The binder covered a patch of the SCP-2 family sterol carrier protein where methionine-rich helical segments flank a short strand and a loop. This surface offered both nonpolar side chains and exposed backbone groups. All structures and effects on binding described here were computed rather than measured, and may be mistaken.

Target sequence: MSQTLDTLRSRFNPDAAQGMHEIFQFHFSDTEDHYVVIDDGALDIQQGEHDDPSVSLSMSSDTLKGIMTGDINGMTAFMTGKLKATGNIMLATRLTELFPEK

Starting sequence of the 93-residue helical minibinder: SKEQREARELTELADRTGHPALFQMLAAMYARTDDAEVKEAIRAFVRKSGRVKRAMARAIRELFREYGEELKKLPKFLKRLKEFGKEVERLKN

In silico complex, binder last:
């Protein structure tokens, strides 16, 4: 579980986050919720729920892992209901930019 | 419902921005959902203007083009997406 979040930290691309001030809320079906604060190239990951996230993404931790490894296409996950999003959903389209594969 | 909220927020953002990915997500939501209210909300959005109709029609074509291999693995979804595409073409008139 924290292995998936450690992957987010290791993949984070601060150049893609320049000028970005957004909060990604992750609601996991199989573990504790976490939120990711991106502040102008800086990354902070906290357990729990943020009071005012920019976007909320709901999925299993396995689905997030698959998206990060490239085993699951994000649009395909959305098509099958494995990924749900509310809020500023345009931010979800930037996840591969922010957390690219190695 | 949470899916109804998702549909509402997605339609509002698609309307405001015009981004093709958002129209693709709306078409996908239409094809995956069993909630008649979600389907109707998306249909109402498509009826809103010629611009929205054309953007949705384009998004559906792009989904078939970009995700054709994945769609072959999802026969129920594929059938529903084809039906929505026909409905969108009918709504353009």

The binder's first helix ran along target residues Lys84 to Met90, its second lay across target Met75, Phe78, Met79, Ile89 and Met90, and residues further along its chain met target Met75, Met79 and Thr80. Each new design was made from, and compared with, the best so far, called the working design.

In the p.Phe77Lys variant, the interaction with the target was predicted to be weakened. Phe77, in the binder's fifth helix, had rested against target Met79, whereas the lysine variant could not be placed reliably on the target. An aromatic ring probably suited the methionine better than a charged side chain did, and phenylalanine was retained.

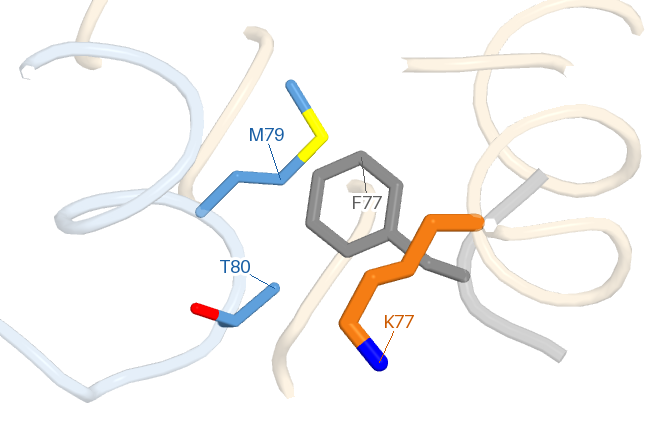
The p.Phe77Lys substitution, with the old side chain in gray, the new one in orange, and target Met79 and Thr80 in blue. In every panel, a dashed line is a polar contact in that particular model; only those that persist from model to model count as bonds in the text.

The p.Glu9Ala/p.Arg32His variant showed poorer predicted binding and was set aside. Binder Glu9, in the first helix, had hydrogen-bonded to the backbone of target Gly87. Binder Arg32, in the second, had bonded to the backbone of target Phe78 while contacting Phe78, Met79 and Gly81. Alanine cannot make a side-chain hydrogen bond and histidine lacks arginine's reach, but without a dependable model of the complex, neither could be singled out.

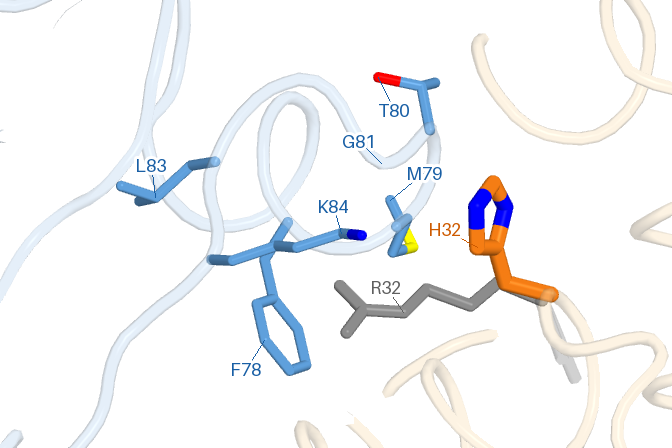
The p.Arg32His substitution near target Phe78, Met79 and Gly81.

The binder bearing p.Ala21Ile was predicted to engage the target more tightly than the working design did. Ala21, in the binder's second helix, had only grazed target Met75 and Thr93, whereas isoleucine settled against target Met90. The larger nonpolar side chain presumably filled space that a methyl group had left empty. This variant became the working design.

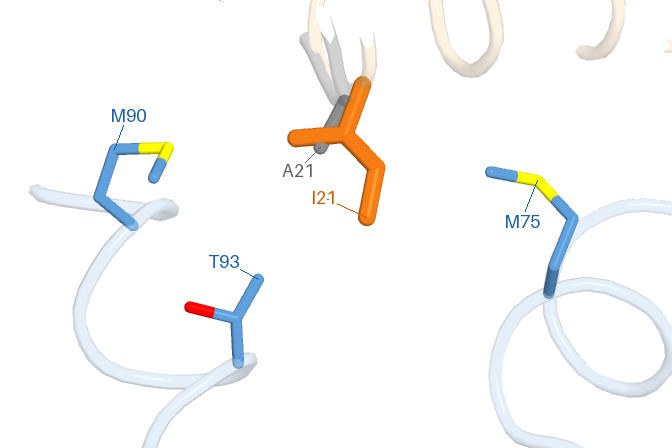
The p.Ala21Ile substitution with target Met75, Met90 and Thr93.

The substitution p.Leu13Gln appeared highly beneficial to modelled binding. In the working design, Leu13 of the first helix had leaned on target Met90. Glutamine instead hydrogen-bonded to the backbone of target Gly87 and Ile89 and lay against Ile89, which binder Leu22 now also reached. An amide can both donate and accept hydrogen bonds, so it probably satisfied backbone groups that leucine could not. Gln13 was carried forward.

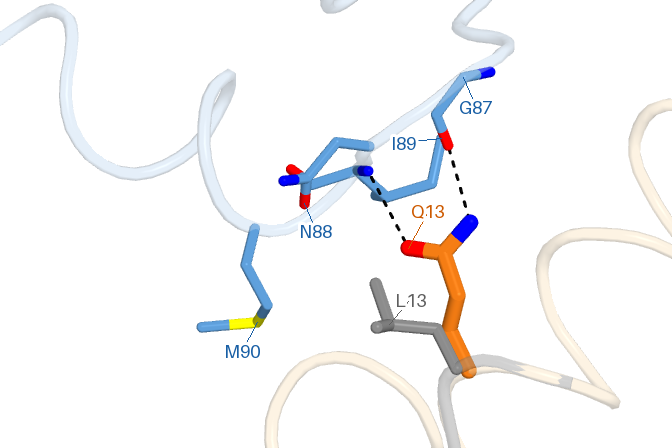
The p.Leu13Gln substitution beside target Gly87, Asn88, Ile89 and Met90.

In the p.Glu6Phe/p.Arg32Leu variant, the computed interaction was greatly weakened. Binder Glu6, in the first helix, had contacted target Lys84 and bonded to the backbone of Ala85, while binder Arg32 had bonded to that of Phe78. Phenylalanine met target Phe78, Ala85 and Ile89, and leucine met Met79, but the hydrogen bonds were gone. Binder Gln13 also lost its packing against Ile89, as did binder Ala28 against Met79. The new nonpolar contacts apparently failed to compensate, and the pair was dropped.

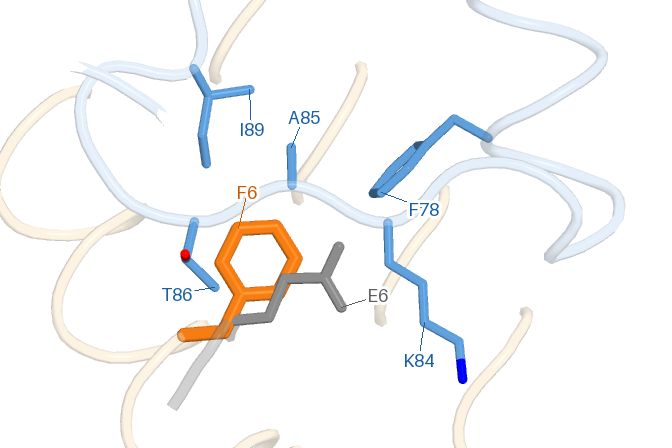
The p.Glu6Phe substitution among target Phe78, Lys84, Ala85 and Ile89.

The p.Gln13His variant showed much poorer predicted binding. Histidine lay against target Asn88, giving up glutamine's bonds to the Gly87 and Ile89 backbone. Although histidine is polar, its rigid ring probably could not present a donor and an acceptor in the same places. Glutamine stayed.

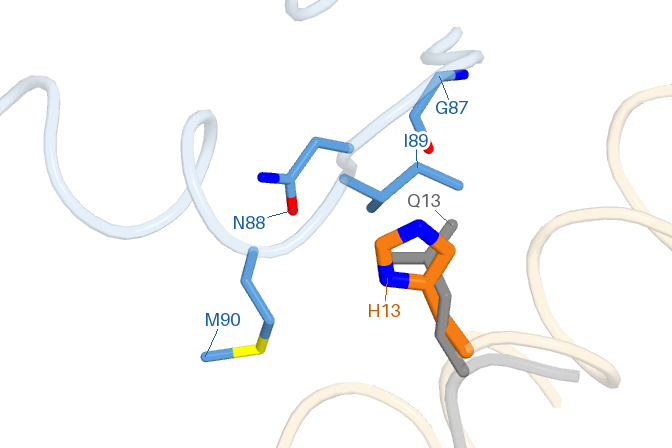
The p.Gln13His substitution with target Gly87 to Met90.

The binder bearing p.Gln13Val/p.Arg32Lys was expected to hold the target far less tightly than the working design did. Valine only brushed target Met90, lysine scarcely reached Phe78 and Met79, and neither kept the bonds to the target backbone. Binder Ile21 and Leu22 also parted from target Met90 and Ile89, respectively. A new hydrogen bond from binder Tyr67 to target Asn73 evidently did not offset these losses, and neither substitution was kept.

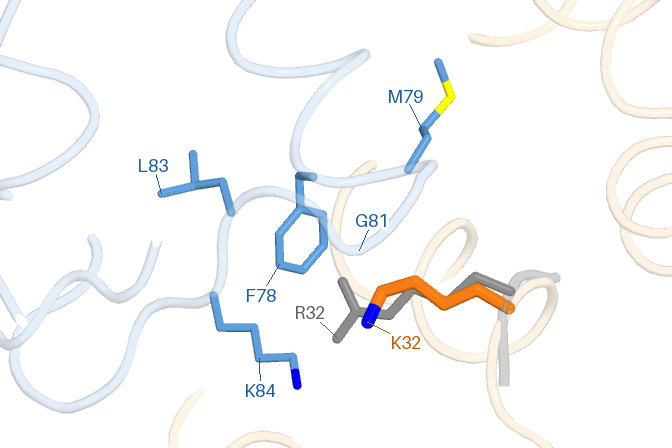
The p.Arg32Lys substitution near target Phe78, Met79 and Gly81.

The pair p.Gln13Asn/p.Glu70Lys appeared strongly detrimental to modelled binding and was discarded. Asparagine carries the same amide as glutamine on a chain one carbon shorter, and it merely skimmed target Gly87, Asn88 and Ile89. Position 70, in the binder's fourth helix, remained peripheral, faintly touching target Thr76 before and both Asn73 and Thr76 afterward. Lost reach at position 13 was the likelier cause, although the charge reversal was not tested separately.

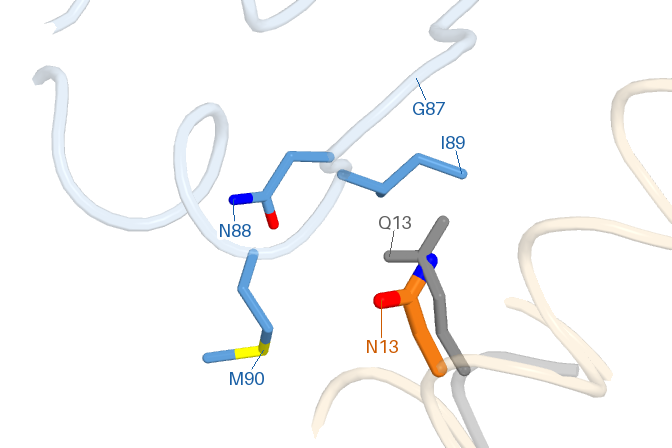
The p.Gln13Asn substitution beside target Gly87, Asn88 and Ile89.

In the p.Ile21Leu variant, the predicted interaction was essentially preserved. Binder Ile21 by now contacted target Met75, Met90 and Thr93. Leucine kept only Thr93, and binder Ala28 lost contact with target Met79. The contacts did not explain the even result, though the site may tolerate either shape of a nonpolar side chain this size. The working design kept isoleucine.

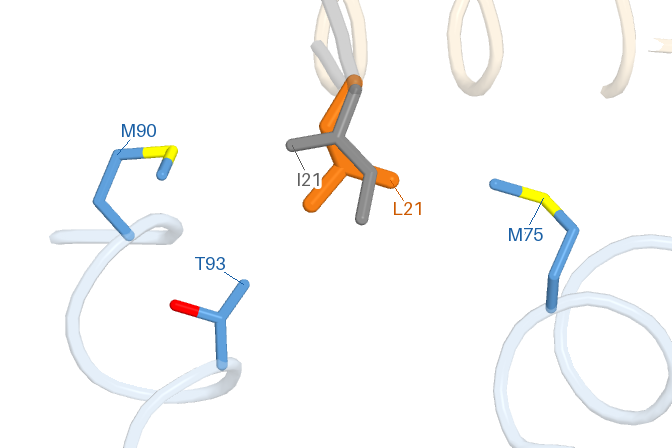
The p.Ile21Leu substitution with target Met75, Met90 and Thr93.

The p.Gln13Leu/p.Ala28Ile variant showed far poorer computed binding and was not adopted. Leucine made only glancing contact with target Gly87 to Met90, without glutamine's hydrogen bonds. In the binder's second helix, Ile28 added target Met75 to alanine's contacts with Phe78 and Met79, while binder Leu63 lost Met75. Because leucine had already been compared directly with glutamine at position 13, that reversal could account for the decline, leaving the effect of Ile28 uncertain.

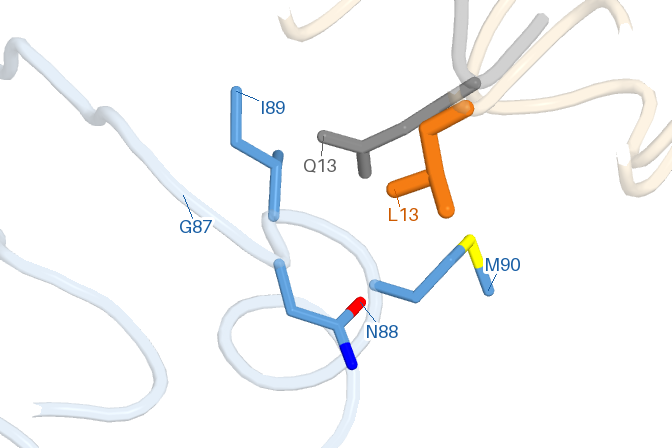
The p.Gln13Leu substitution alongside target Gly87 to Met90.

The binder bearing p.Leu10Asp/p.Leu22Ile was predicted to engage the target much less tightly than the working design did. Binder Leu10, in the first helix, and Leu22, in the second, had both pressed against target Ile89, with Leu22 also meeting Met90. No trustworthy bound arrangement emerged for the variant. Burying a carboxylate beside Ile89 would probably be costly, but the altered branching at position 22 may also have mattered. Both leucines were retained.

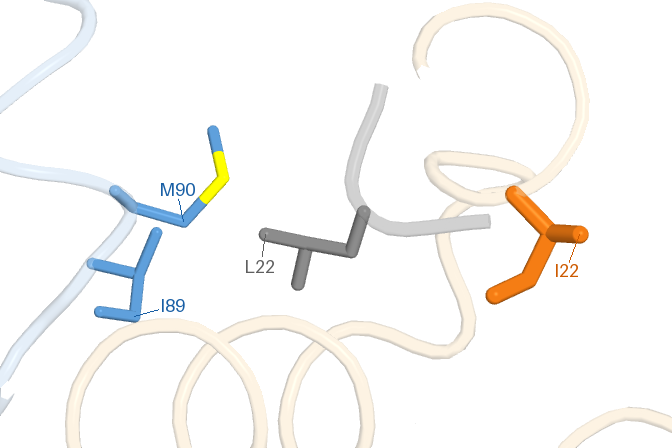
The p.Leu22Ile substitution, laid onto the earlier design's pose, with target Ile89 and Met90.

Together, p.Leu10Phe/p.Arg32Asp appeared very detrimental to predicted binding. Phenylalanine kept leucine's contact with target Ile89 and added Phe78. Aspartate, however, hardly reached target Met79 and lost arginine's bond to the Phe78 backbone. A short carboxylate cannot replace a long hydrogen-bond donor, which offered a plausible explanation, although crowding by the ring could not be excluded. The working design was unchanged.

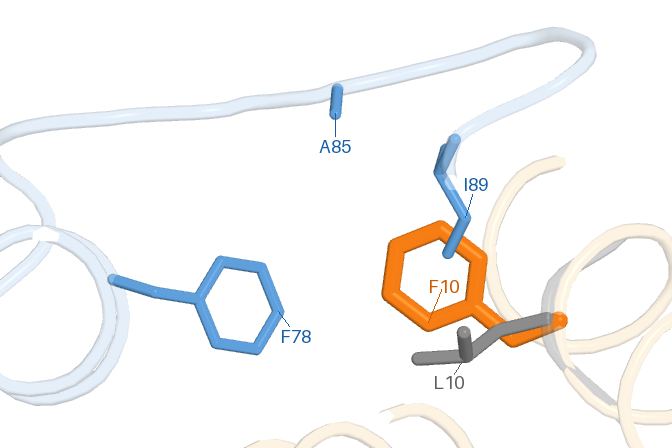
The p.Leu10Phe substitution among target Phe78, Ala85 and Ile89.

In the p.Gln13Met variant, the modelled interaction was sharply weakened. Methionine rested on target Asn88 and Ile89 without bonding to the backbone, and binder Leu22 lost contact with Ile89. Since methionine is about as long as glutamine, this comparison suggested that reach without the amide was insufficient. The substitution was rejected.

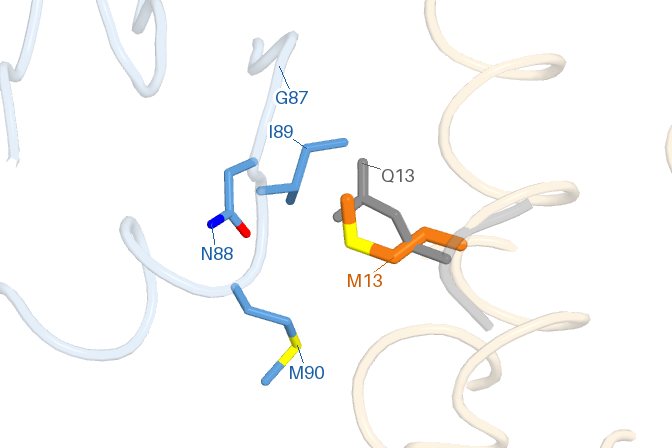
The p.Gln13Met substitution next to target Asn88 and Ile89.

The p.Gln13Thr variant showed much poorer computed binding. Threonine only grazed target Met90, the bonds to Gly87 and Ile89 disappeared, and binder Leu22 again drew away from Ile89. Its hydroxyl can form hydrogen bonds but presumably sat too close to the binder helix to span the gap. Glutamine remained in place.

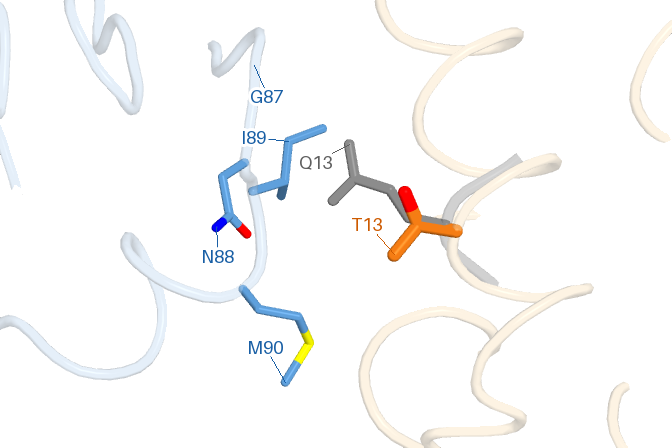
The p.Gln13Thr substitution with target Gly87, Ile89 and Met90.

The binder bearing p.Glu6Leu was expected to engage the target less tightly than the working design did. Leucine contacted target Phe78 and Ile89 in place of Lys84 and Ala85, forfeiting the Ala85 backbone bond, and binder Ala28 lost target Met79. As with phenylalanine at this position, nonpolar contact seemed a poor exchange for a hydrogen bond and a possible attraction to the lysine. Glutamate was kept.

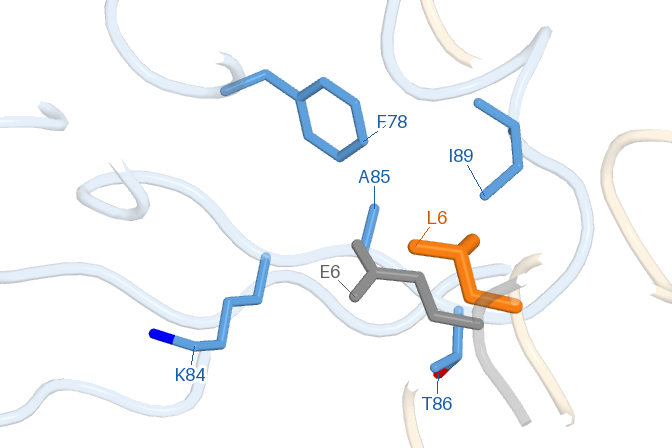
The p.Glu6Leu substitution among target Phe78, Lys84, Ala85 and Ile89.

The pair p.Glu9Asp/p.Met29Leu appeared beneficial to predicted binding and was carried forward. Aspartate preserved the bond to the backbone of target Gly87, and leucine, in the binder's second helix, preserved methionine's contact with target Phe78. Elsewhere, binder Lys2 gained contact with target Lys84, and binder Arg32 shifted its packing from target Phe78 to Gly81. Shorter, less flexible side chains may have made the same contacts at a lower entropic cost, but neither substitution could be credited alone.

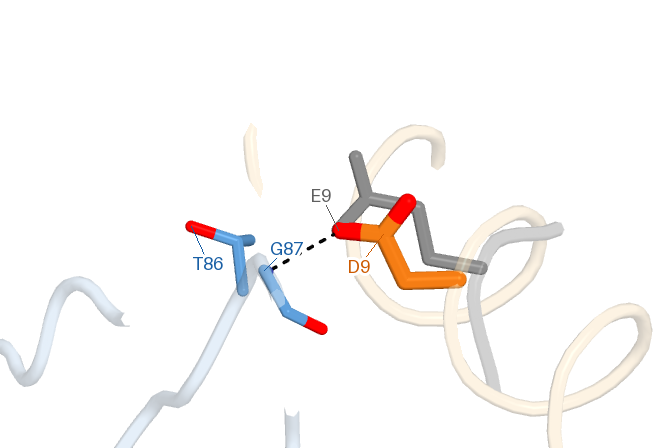
The p.Glu9Asp substitution beside target Thr86 and Gly87.

The best design overall thus carried p.Glu9Asp/p.Leu13Gln/p.Ala21Ile/p.Met29Leu. It was predicted to bind far better than the starting design, and its interface was modelled with confidence.

Final sequence: SKEQREARDLTEQADRTGHPILFQMLAALYARTDDAEVKEAIRAFVRKSGRVKRAMARAIRELFREYGEELKKLPKFLKRLKEFGKEVERLKN

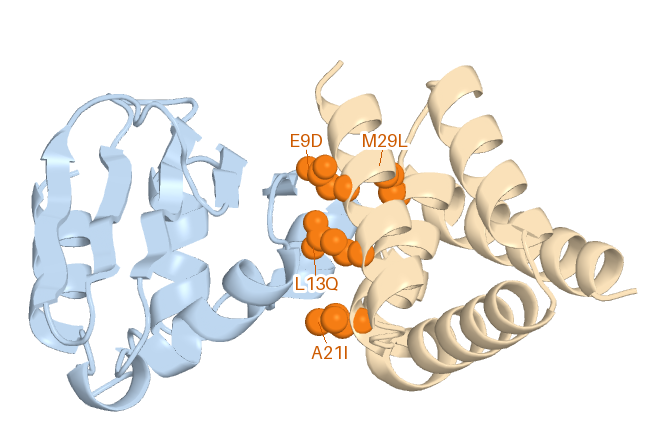
The whole final complex, with the target in pale blue, the binder in pale orange, and side chains that differ from the start as orange spheres.

The predictions favored a binder that hydrogen-bonded to the target's exposed backbone while covering the nonpolar side chains around it. The clearest preference was for glutamine at binder position 13, whose length and amide together seemed to suit target Gly87 and Ile89. Alongside it, the favored binder had Glu6 bonded to target Ala85, an acidic residue at position 9 bonded to Gly87, and Arg32 bonded to Phe78, although positions 9 and 32 were only ever changed together with others.

For the nonpolar surface, the predictions favored isoleucine or leucine at binder position 21, near target Met75, Met90 and Thr93, and phenylalanine over lysine at position 77, against target Met79. In the final model, binder Leu10, Leu22, Met25 and Leu29 between them covered target Phe78 and Ile89. The changes to avoid, on this evidence, were shortening the side chain at position 13 or replacing its amide, placing a charge against target Met79 or Ile89, and trading a hydrogen bond to the target backbone for additional nonpolar contact.